Designing an antibody against an MpsC domain protein

An arginine on a loop, just past a hydrophobic stretch of helix, marks the site where this antibody is modelled to sit. The target is an MpsC domain-containing protein of the Na+-translocating membrane potential-generating system from Planctomycetia.

Target sequence: MKSQGEIEAAVCDGISRFQQEFIGRGPRDIHVHLIGNLLLVRLQGVLTPAERQLIAPRSNGAADGATGDGHGTGDGNGNGRALLKQVRSHMVATGRPRLEEVVQGATGARLVSVHHDISTVTGEEVIVFSLDASPTCRPPRRKV

Starting antibody Fv: VH: EVQLVESGGGLVQPGGSLRLSCAASGFGLSFIFIHWVRQAPGKGLEWVGWILPVVSLTDYADSVKGRFTISADTSKNTAYLQMNSLRAEDTAVYYCARDGDSLDYWGQGTLVTVSS VL: DIQMTQSPSSLSASVGDRVTITCRASQDIGDSLAWYQQKPGKAPKLLIYSADYLQSGVPSRFSGSGSGTDFTLTISSLQPEDFATYYCQQNLRNPITFGQGTKVEIK

Folding the sequences together gives this model.
Amino acid sequence: MKSQGEIEAAVCDGISRFQQEFIGRGPRDIHVHLIGNLLLVRLQGVLTPAERQLIAPRSNGAADGATGDGHGTGDGNGNGRALLKQVRSHMVATGRPRLEEVVQGATGARLVSVHHDISTVTGEEVIVFSLDASPTCRPPRRKV
Amino acid sequence: EVQLVESGGGLVQPGGSLRLSCAASGFGLSFIFIHWVRQAPGKGLEWVGWILPVVSLTDYADSVKGRFTISADTSKNTAYLQMNSLRAEDTAVYYCARDGDSLDYWGQGTLVTVSS
Amino acid sequence: DIQMTQSPSSLSASVGDRVTITCRASQDIGDSLAWYQQKPGKAPKLLIYSADYLQSGVPSRFSGSGSGTDFTLTISSLQPEDFATYYCQQNLRNPITFGQGTKVEIK
């Protein structure tokens, strides 16, 4: 039986590895909080240099050869910011099996839903995992 | 282990075409920017362009815009550089690199020589 | 375009020396700067990202500093394997641009 801190640490490690594998870098900071049947994950420093360029103000973000949903735009940064959110949401959806493995392995509970967003202002990424039950945790032990 | 391997370099006449490949292993290409960077013999590094494969978003240096096209096939985990209307000044070793914490992994390069 | 100017273009140094290479951007790039080492016949190798973060596997004798327009790569005690060419690179805006390089040679 894991402590709450041990669950949170295991999720930190798993999520950091997921980010490293999918976008080539881990977060600069990651904080995980188990709150009842929710895992709240906050990631800082997750934007790659190219992603920062994508969301920066500019007038000519049009992409050569892009079709469908990835069009560049001329308004400075509106399309770039929307595209970042789309790409990161797609990453989480594609990586759902890996995220389930991390969360279920750490908590022993089933993953019910994943909620995700990334701030195009600060670069903070937030993931909330809803579980089917509150994980049973070993109380902290203190020896005097 | 993260690796990138370029291939497809060689000798080509001015005005000719050549396609380079960048095969990735140890990571998936879909959500990572892949860059092409070249280095003429005895010269410094020059950025050519990049692609974000999941949405086929690209950008290019002015010196190659309209002549070069970057693409990717995520099912083969491979990026490509199509070079058309080649000029002598395109002679260089061509590298692909991924953009994680800056350009953190590079291939070994493939030489393109444009000469009559 | 953002121009990157390195100083010096070349230098000679002995094993054990402290080596400092500077890089100046033509406009404010914040901390969007990387340093690369390149040995003859090899691909560049990332040393420093975001101006002052050491890439995994790079020896701690390498360090980066600066922000805005003026940046420095320092090698605290030069080793035989450090004789190479060093490039700075901005990644704030396309086109991504490199400095012209600094060749570090054995004195």

Every structure and binding outcome here comes from computation, and none from measurement. Antibody residues carry HC (heavy chain) or LC (light chain) and are numbered sequentially along each chain; residues without a prefix belong to the target. Each variant is made from, and compared with, the best design so far, called the template.

1. Q: How does the variant with HC G100P and LC S50T fare against the template? A: It is predicted to fare about equally. In CDR-H3, the glycine grazes target I23, G24, R25, T48 and P49, while proline rests against G24 and R25. In CDR-L2, threonine gives up the serine's hydrogen bond to R28. The effects may cancel, or both may be small. The template stays.

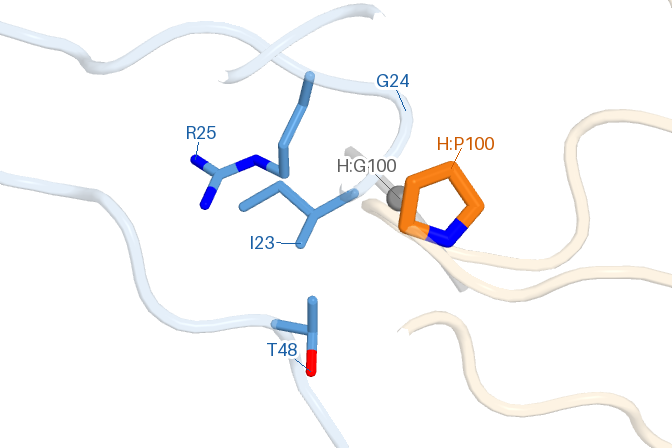
HC G100P is shown near target I23, G24, R25 and T48, with the old side chain gray, the new one orange and the target blue. Dashes in these pictures mark polar contacts in a single prediction; some don't hold up in repeat predictions, and the text doesn't count them.

2. Q: Keep, cut or indifferent on HC F31L with HC I32V? A: Cut; predicted binding worsens. In CDR-H1, the phenylalanine lies against target F22, H90, M91 and T94, and leucine no longer reaches T94. Valine retains the isoleucine's contact with I23 but loses F22, and HC V54 also leaves V87. The smaller side chains probably fill this largely hydrophobic patch less well.

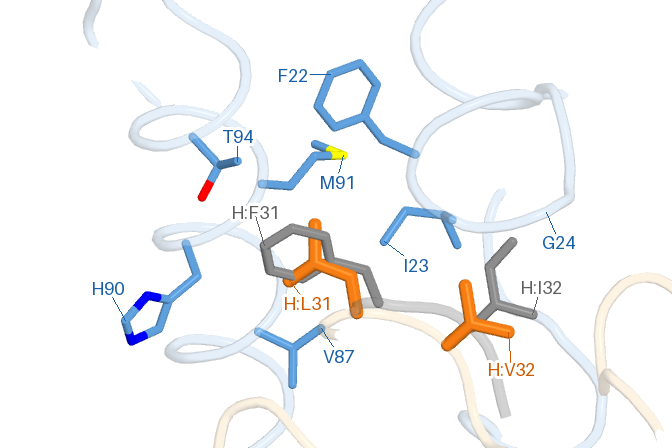
HC F31L and HC I32V are shown with target F22, I23, H90, M91 and T94.

3. Q: What is the binding verdict on HC L52N with LC I96E? A: Unfavorable: weaker binding is expected. The CDR-H2 leucine covers target V87, which the polar asparagine only brushes. The CDR-L3 glutamate gains a hydrogen bond to Q53, while HC F33 picks up L54 and HC W50 meets A50 and Q53. Uncovering V87, or bringing a charge into the interface, may outweigh those gains.

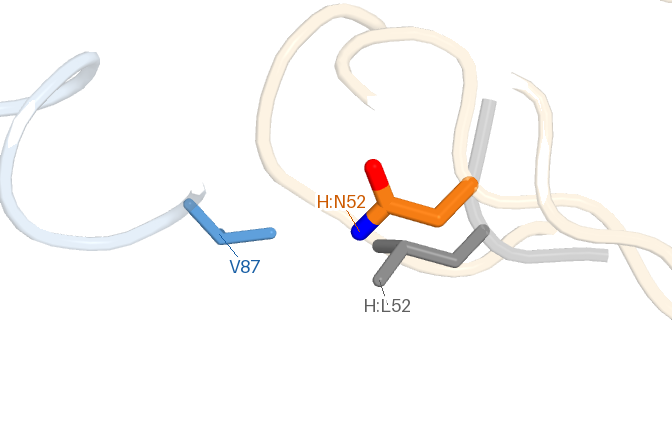
HC L52N is shown beside target V87.

4. Q: Does HC G28N with LC R93H help or hurt? A: It hurts, in the prediction. HC G28 skims target E21, and asparagine skims F22 too. LC R93 lightly meets Q53 and P57, and histidine only Q53. Such faint contacts explain little, but the antibody also shifts, parting HC I32 from F22 and HC L52 from V87, which may be the cost.

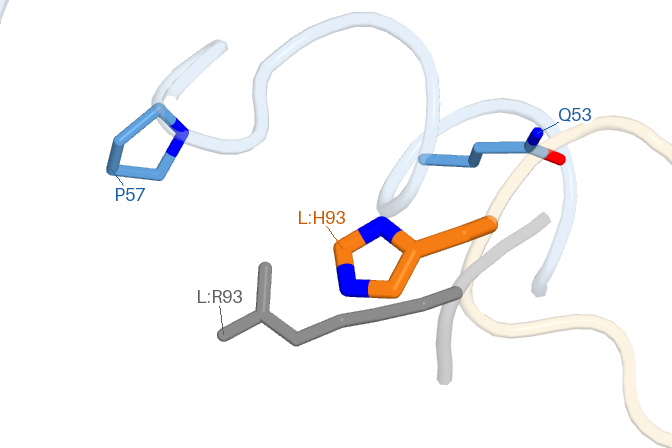
LC R93H is shown with target Q53 and P57.

5. Q: How does HC F33M with LC N91I compare with the template? A: It is predicted to fare worse. The phenylalanine ring spans target A50 and E51, whereas methionine holds only A50. Isoleucine keeps the asparagine's contact with P49 but lacks its backbone hydrogen bond to Q53. The antibody moves, and HC L52 comes off V87. Either change could be responsible.

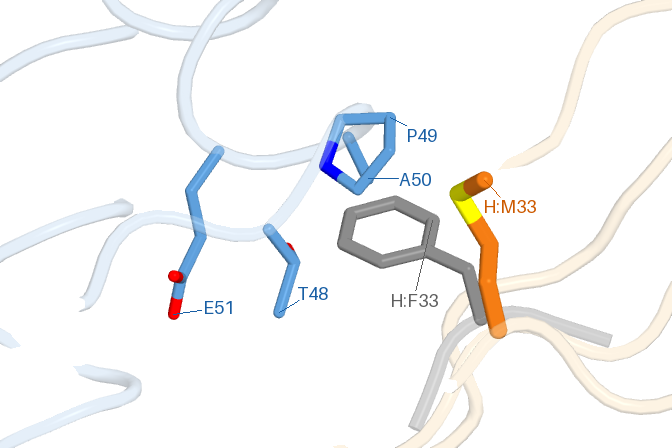
HC F33M is shown with target T48, P49, A50 and E51.

6. Q: What is the call on HC D59K with LC N91D: keep, cut or indifferent? A: Keep; computed binding improves. HC position 59 makes no lasting target contact before or after. LC D91, like the asparagine, sits against P49 and has a backbone hydrogen bond to Q53. The antibody resettles, however, and HC D99 gains a hydrogen bond to the backbone of A50. The altered charges may encourage that placement, though neither change can take the credit alone. Both enter the template.

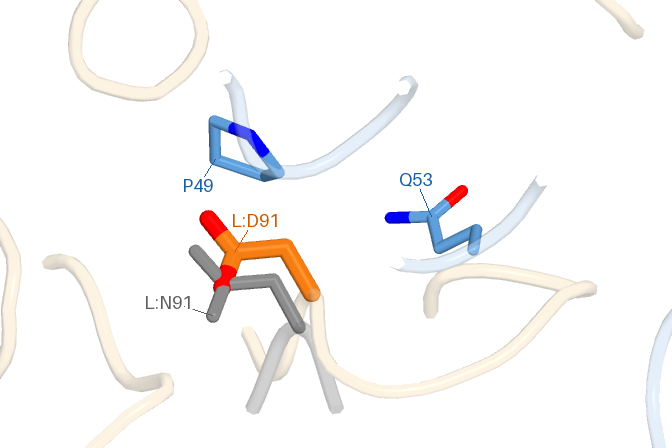
LC N91D is shown with target P49 and Q53.

7. Q: What is the verdict on HC G100Y with LC L92I? A: Unfavorable: much weaker predicted binding. In the template, HC G100 lies lightly against target I23 to R25, T48 and P49, and LC L92 just reaches Q53. The variant cannot be placed reliably, so its contacts are unknown. A tyrosine ring plausibly needs more room than the glycine's position offers.

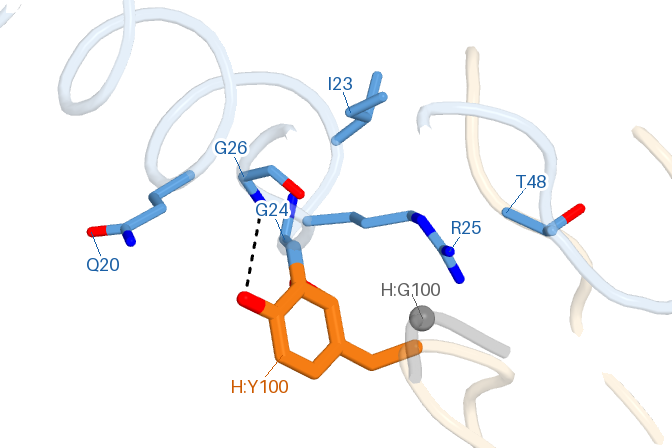
HC G100Y is shown with target Q20, I23, G24, R25 and T48.

8. Q: Does LC D91H with LC R93T help or hurt? A: It hurts modelled binding. Histidine preserves both the contact with target P49 and the backbone hydrogen bond to Q53. Threonine still grazes Q53 but drops the arginine's faint contacts with R58 and S59, and LC N94 stops leaning on Q53. That loss or the removal of the charges may matter, but the contacts give no clear answer.

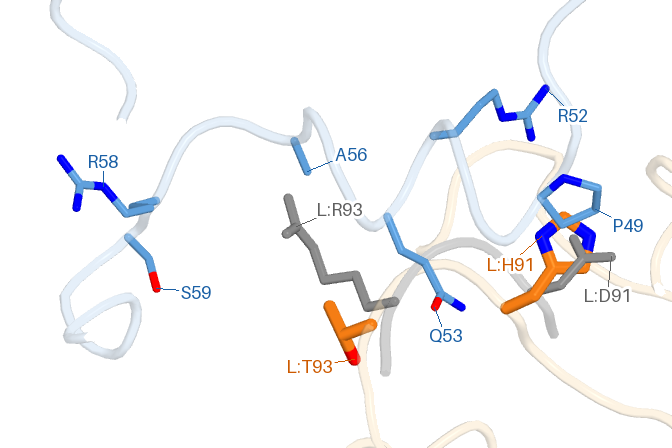
LC D91H and LC R93T are shown with target P49, Q53, R58 and S59.

9. Q: How does the variant with HC G100R and LC Y53F fare? A: It is predicted to fare far worse. No dependable binding arrangement emerges. LC Y53 only brushes target R28 in the template, so losing its hydroxyl seems the lesser change. The likelier problem is a long, positive arginine replacing glycine close to the target's own positive R25.

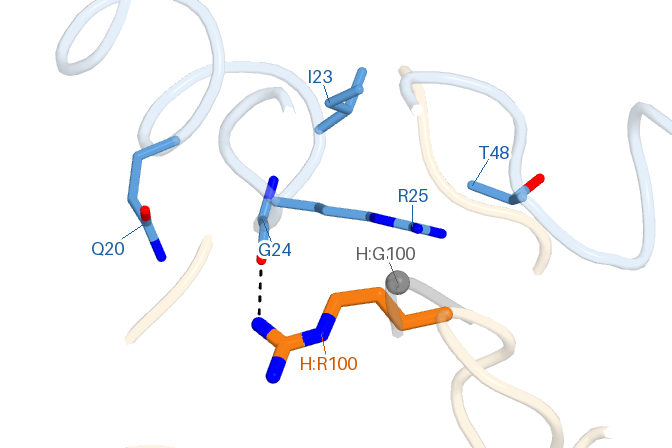
HC G100R is shown with target Q20, I23, G24, R25 and T48.

10. Q: Keep, cut or indifferent on HC F33N with HC H35G? A: Cut; predicted binding worsens sharply. Asparagine holds target A50 but loses E51, and glycine gives up the histidine's light touch on A50. The hydrogen bond from HC D99 to A50 disappears, as does the packing of LC N94 against Q53. Gains elsewhere do not compensate: HC V54 meets H90, LC D91 forms a salt bridge with R52, and LC R93 bonds to the P57 backbone. Removing both rings probably leaves A50 poorly enclosed.

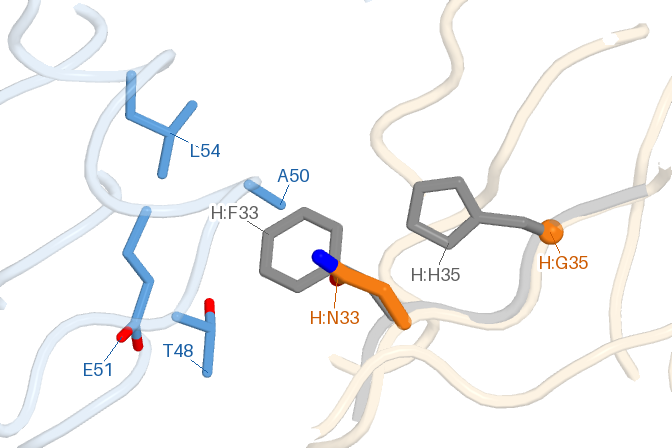
HC F33N and HC H35G are shown with target T48, A50, E51 and L54.

11. Q: What is the binding verdict on HC G100I with LC R93A? A: Unfavorable: far weaker binding is computed. Alanine removes a side chain that only skims target Q53, R58 and S59, while isoleucine puts branched bulk near G24 and R25. The modelled complex is too uncertain to read new contacts from, but crowding at HC position 100 is again a reasonable suspicion.

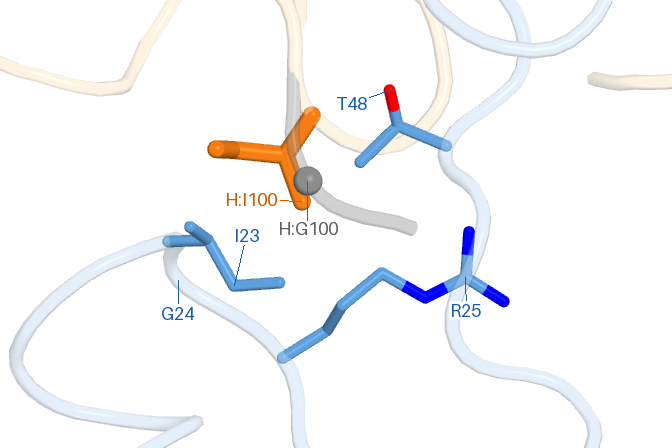
HC G100I is shown with target I23, G24, R25 and T48.

12. Q: Does HC F33L with LC R93L help or hurt? A: It is predicted to hurt a great deal. HC L33 reaches target A50 but not E51, and LC L93 loses the arginine's glancing contacts. The antibody shifts, breaking the hydrogen bonds from HC D99 to A50 and from LC D91 to Q53. In exchange, HC W50 meets A50, HC V54 meets H90, and LC N94 bonds to Q53. Hydrophobicity alone may be no substitute for the flat ring of HC F33.

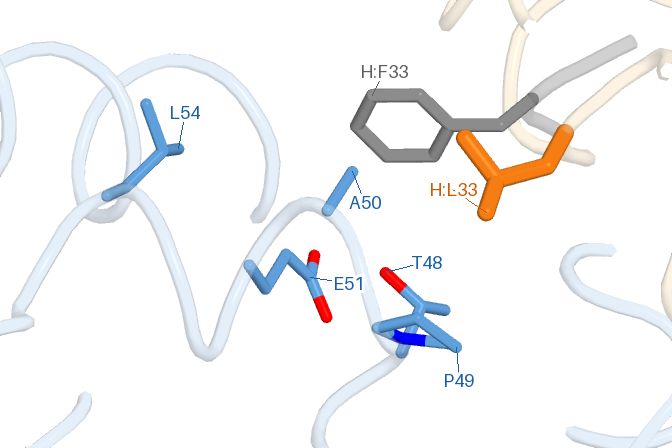
HC F33L is shown with target P49, A50, E51 and L54.

13. Q: How does HC F31Y with HC D99E fare against the template? A: It is predicted to fare better. Tyrosine keeps the ring against target F22, H90 and M91 and adds hydrogen bonds to H90 and T94. Glutamate, one carbon longer than aspartate, retains the contacts with P49 and A50, including the backbone hydrogen bond, and now touches and bonds to T48. LC N94 trades packing for a hydrogen bond at Q53, while LC S50 loses its bond to R28. Both changes seem to add polar partners without sacrificing fit, though their shares cannot be separated. Both enter the template.

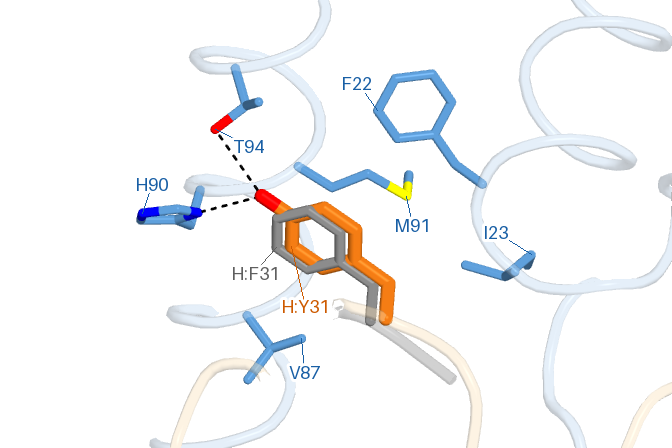
HC F31Y is shown with target F22, H90, M91 and T94.

14. Q: What is the call on HC Y31P with LC N94L: keep, cut or indifferent? A: Cut; expected binding falls steeply. Proline touches only target M91, giving up F22, H90 and T94, and may also reshape CDR-H1. Leucine rests against Q53 without the asparagine's hydrogen bond. As the antibody moves, HC L57 leaves L54 and L83, although HC V54 gains H90 and LC Y53 gains R28. The missing ring and hydrogen bonds are the likely cost.

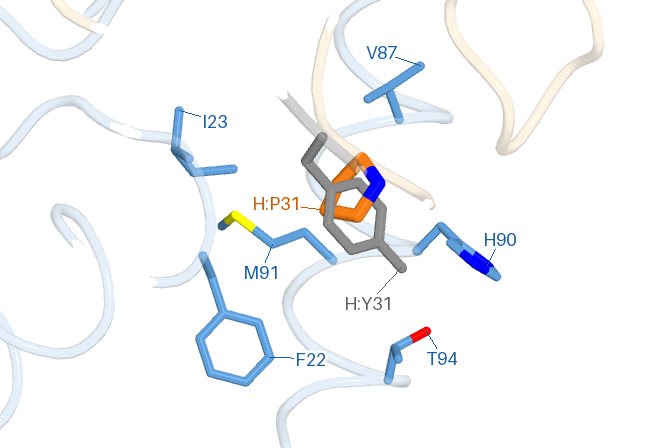
HC Y31P is shown with target F22, H90, M91 and T94.

The best design is variant 13, which carries HC F31Y, HC D59K, HC D99E and LC N91D and is predicted to bind far better than the start.

Final sequence: VH: EVQLVESGGGLVQPGGSLRLSCAASGFGLSYIFIHWVRQAPGKGLEWVGWILPVVSLTKYADSVKGRFTISADTSKNTAYLQMNSLRAEDTAVYYCAREGDSLDYWGQGTLVTVSS VL: DIQMTQSPSSLSASVGDRVTITCRASQDIGDSLAWYQQKPGKAPKLLIYSADYLQSGVPSRFSGSGSGTDFTLTISSLQPEDFATYYCQQDLRNPITFGQGTKVEIK

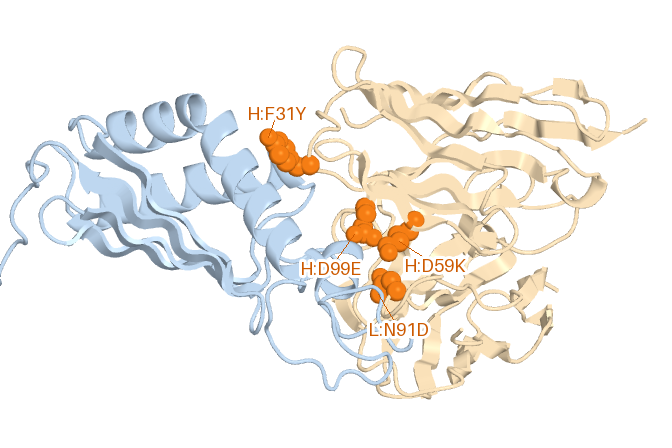
The whole final complex is shown with the target pale blue, the antibody pale orange and the side chains that differ from the start as orange spheres.

For this target, the predictions favor hydrophobic cover edged with polar contacts. They prefer an aromatic ring at HC position 31, where tyrosine covers F22 and M91 and bonds to H90 and T94, and phenylalanine at HC position 33, across A50 and E51. Aliphatic side chains complete the cover: HC I32 on F22 and I23, and HC L52, HC V54, HC V55 and HC L57 over the patch formed by L54, L83 and V87.

The favored polar set is HC E99 at T48 and A50, HC D101 in a salt bridge with R25, and LC D91 and LC N94 at Q53, with HC K59 carried along without steady contact. HC position 100 appears to need a compact residue, glycine or perhaps proline. Because the changes come in pairs, each single-position lesson is an inference, but the predictions argue against bulk there, against removing either of those CDR-H1 rings, and against shrinking the hydrophobic contacts or making them polar.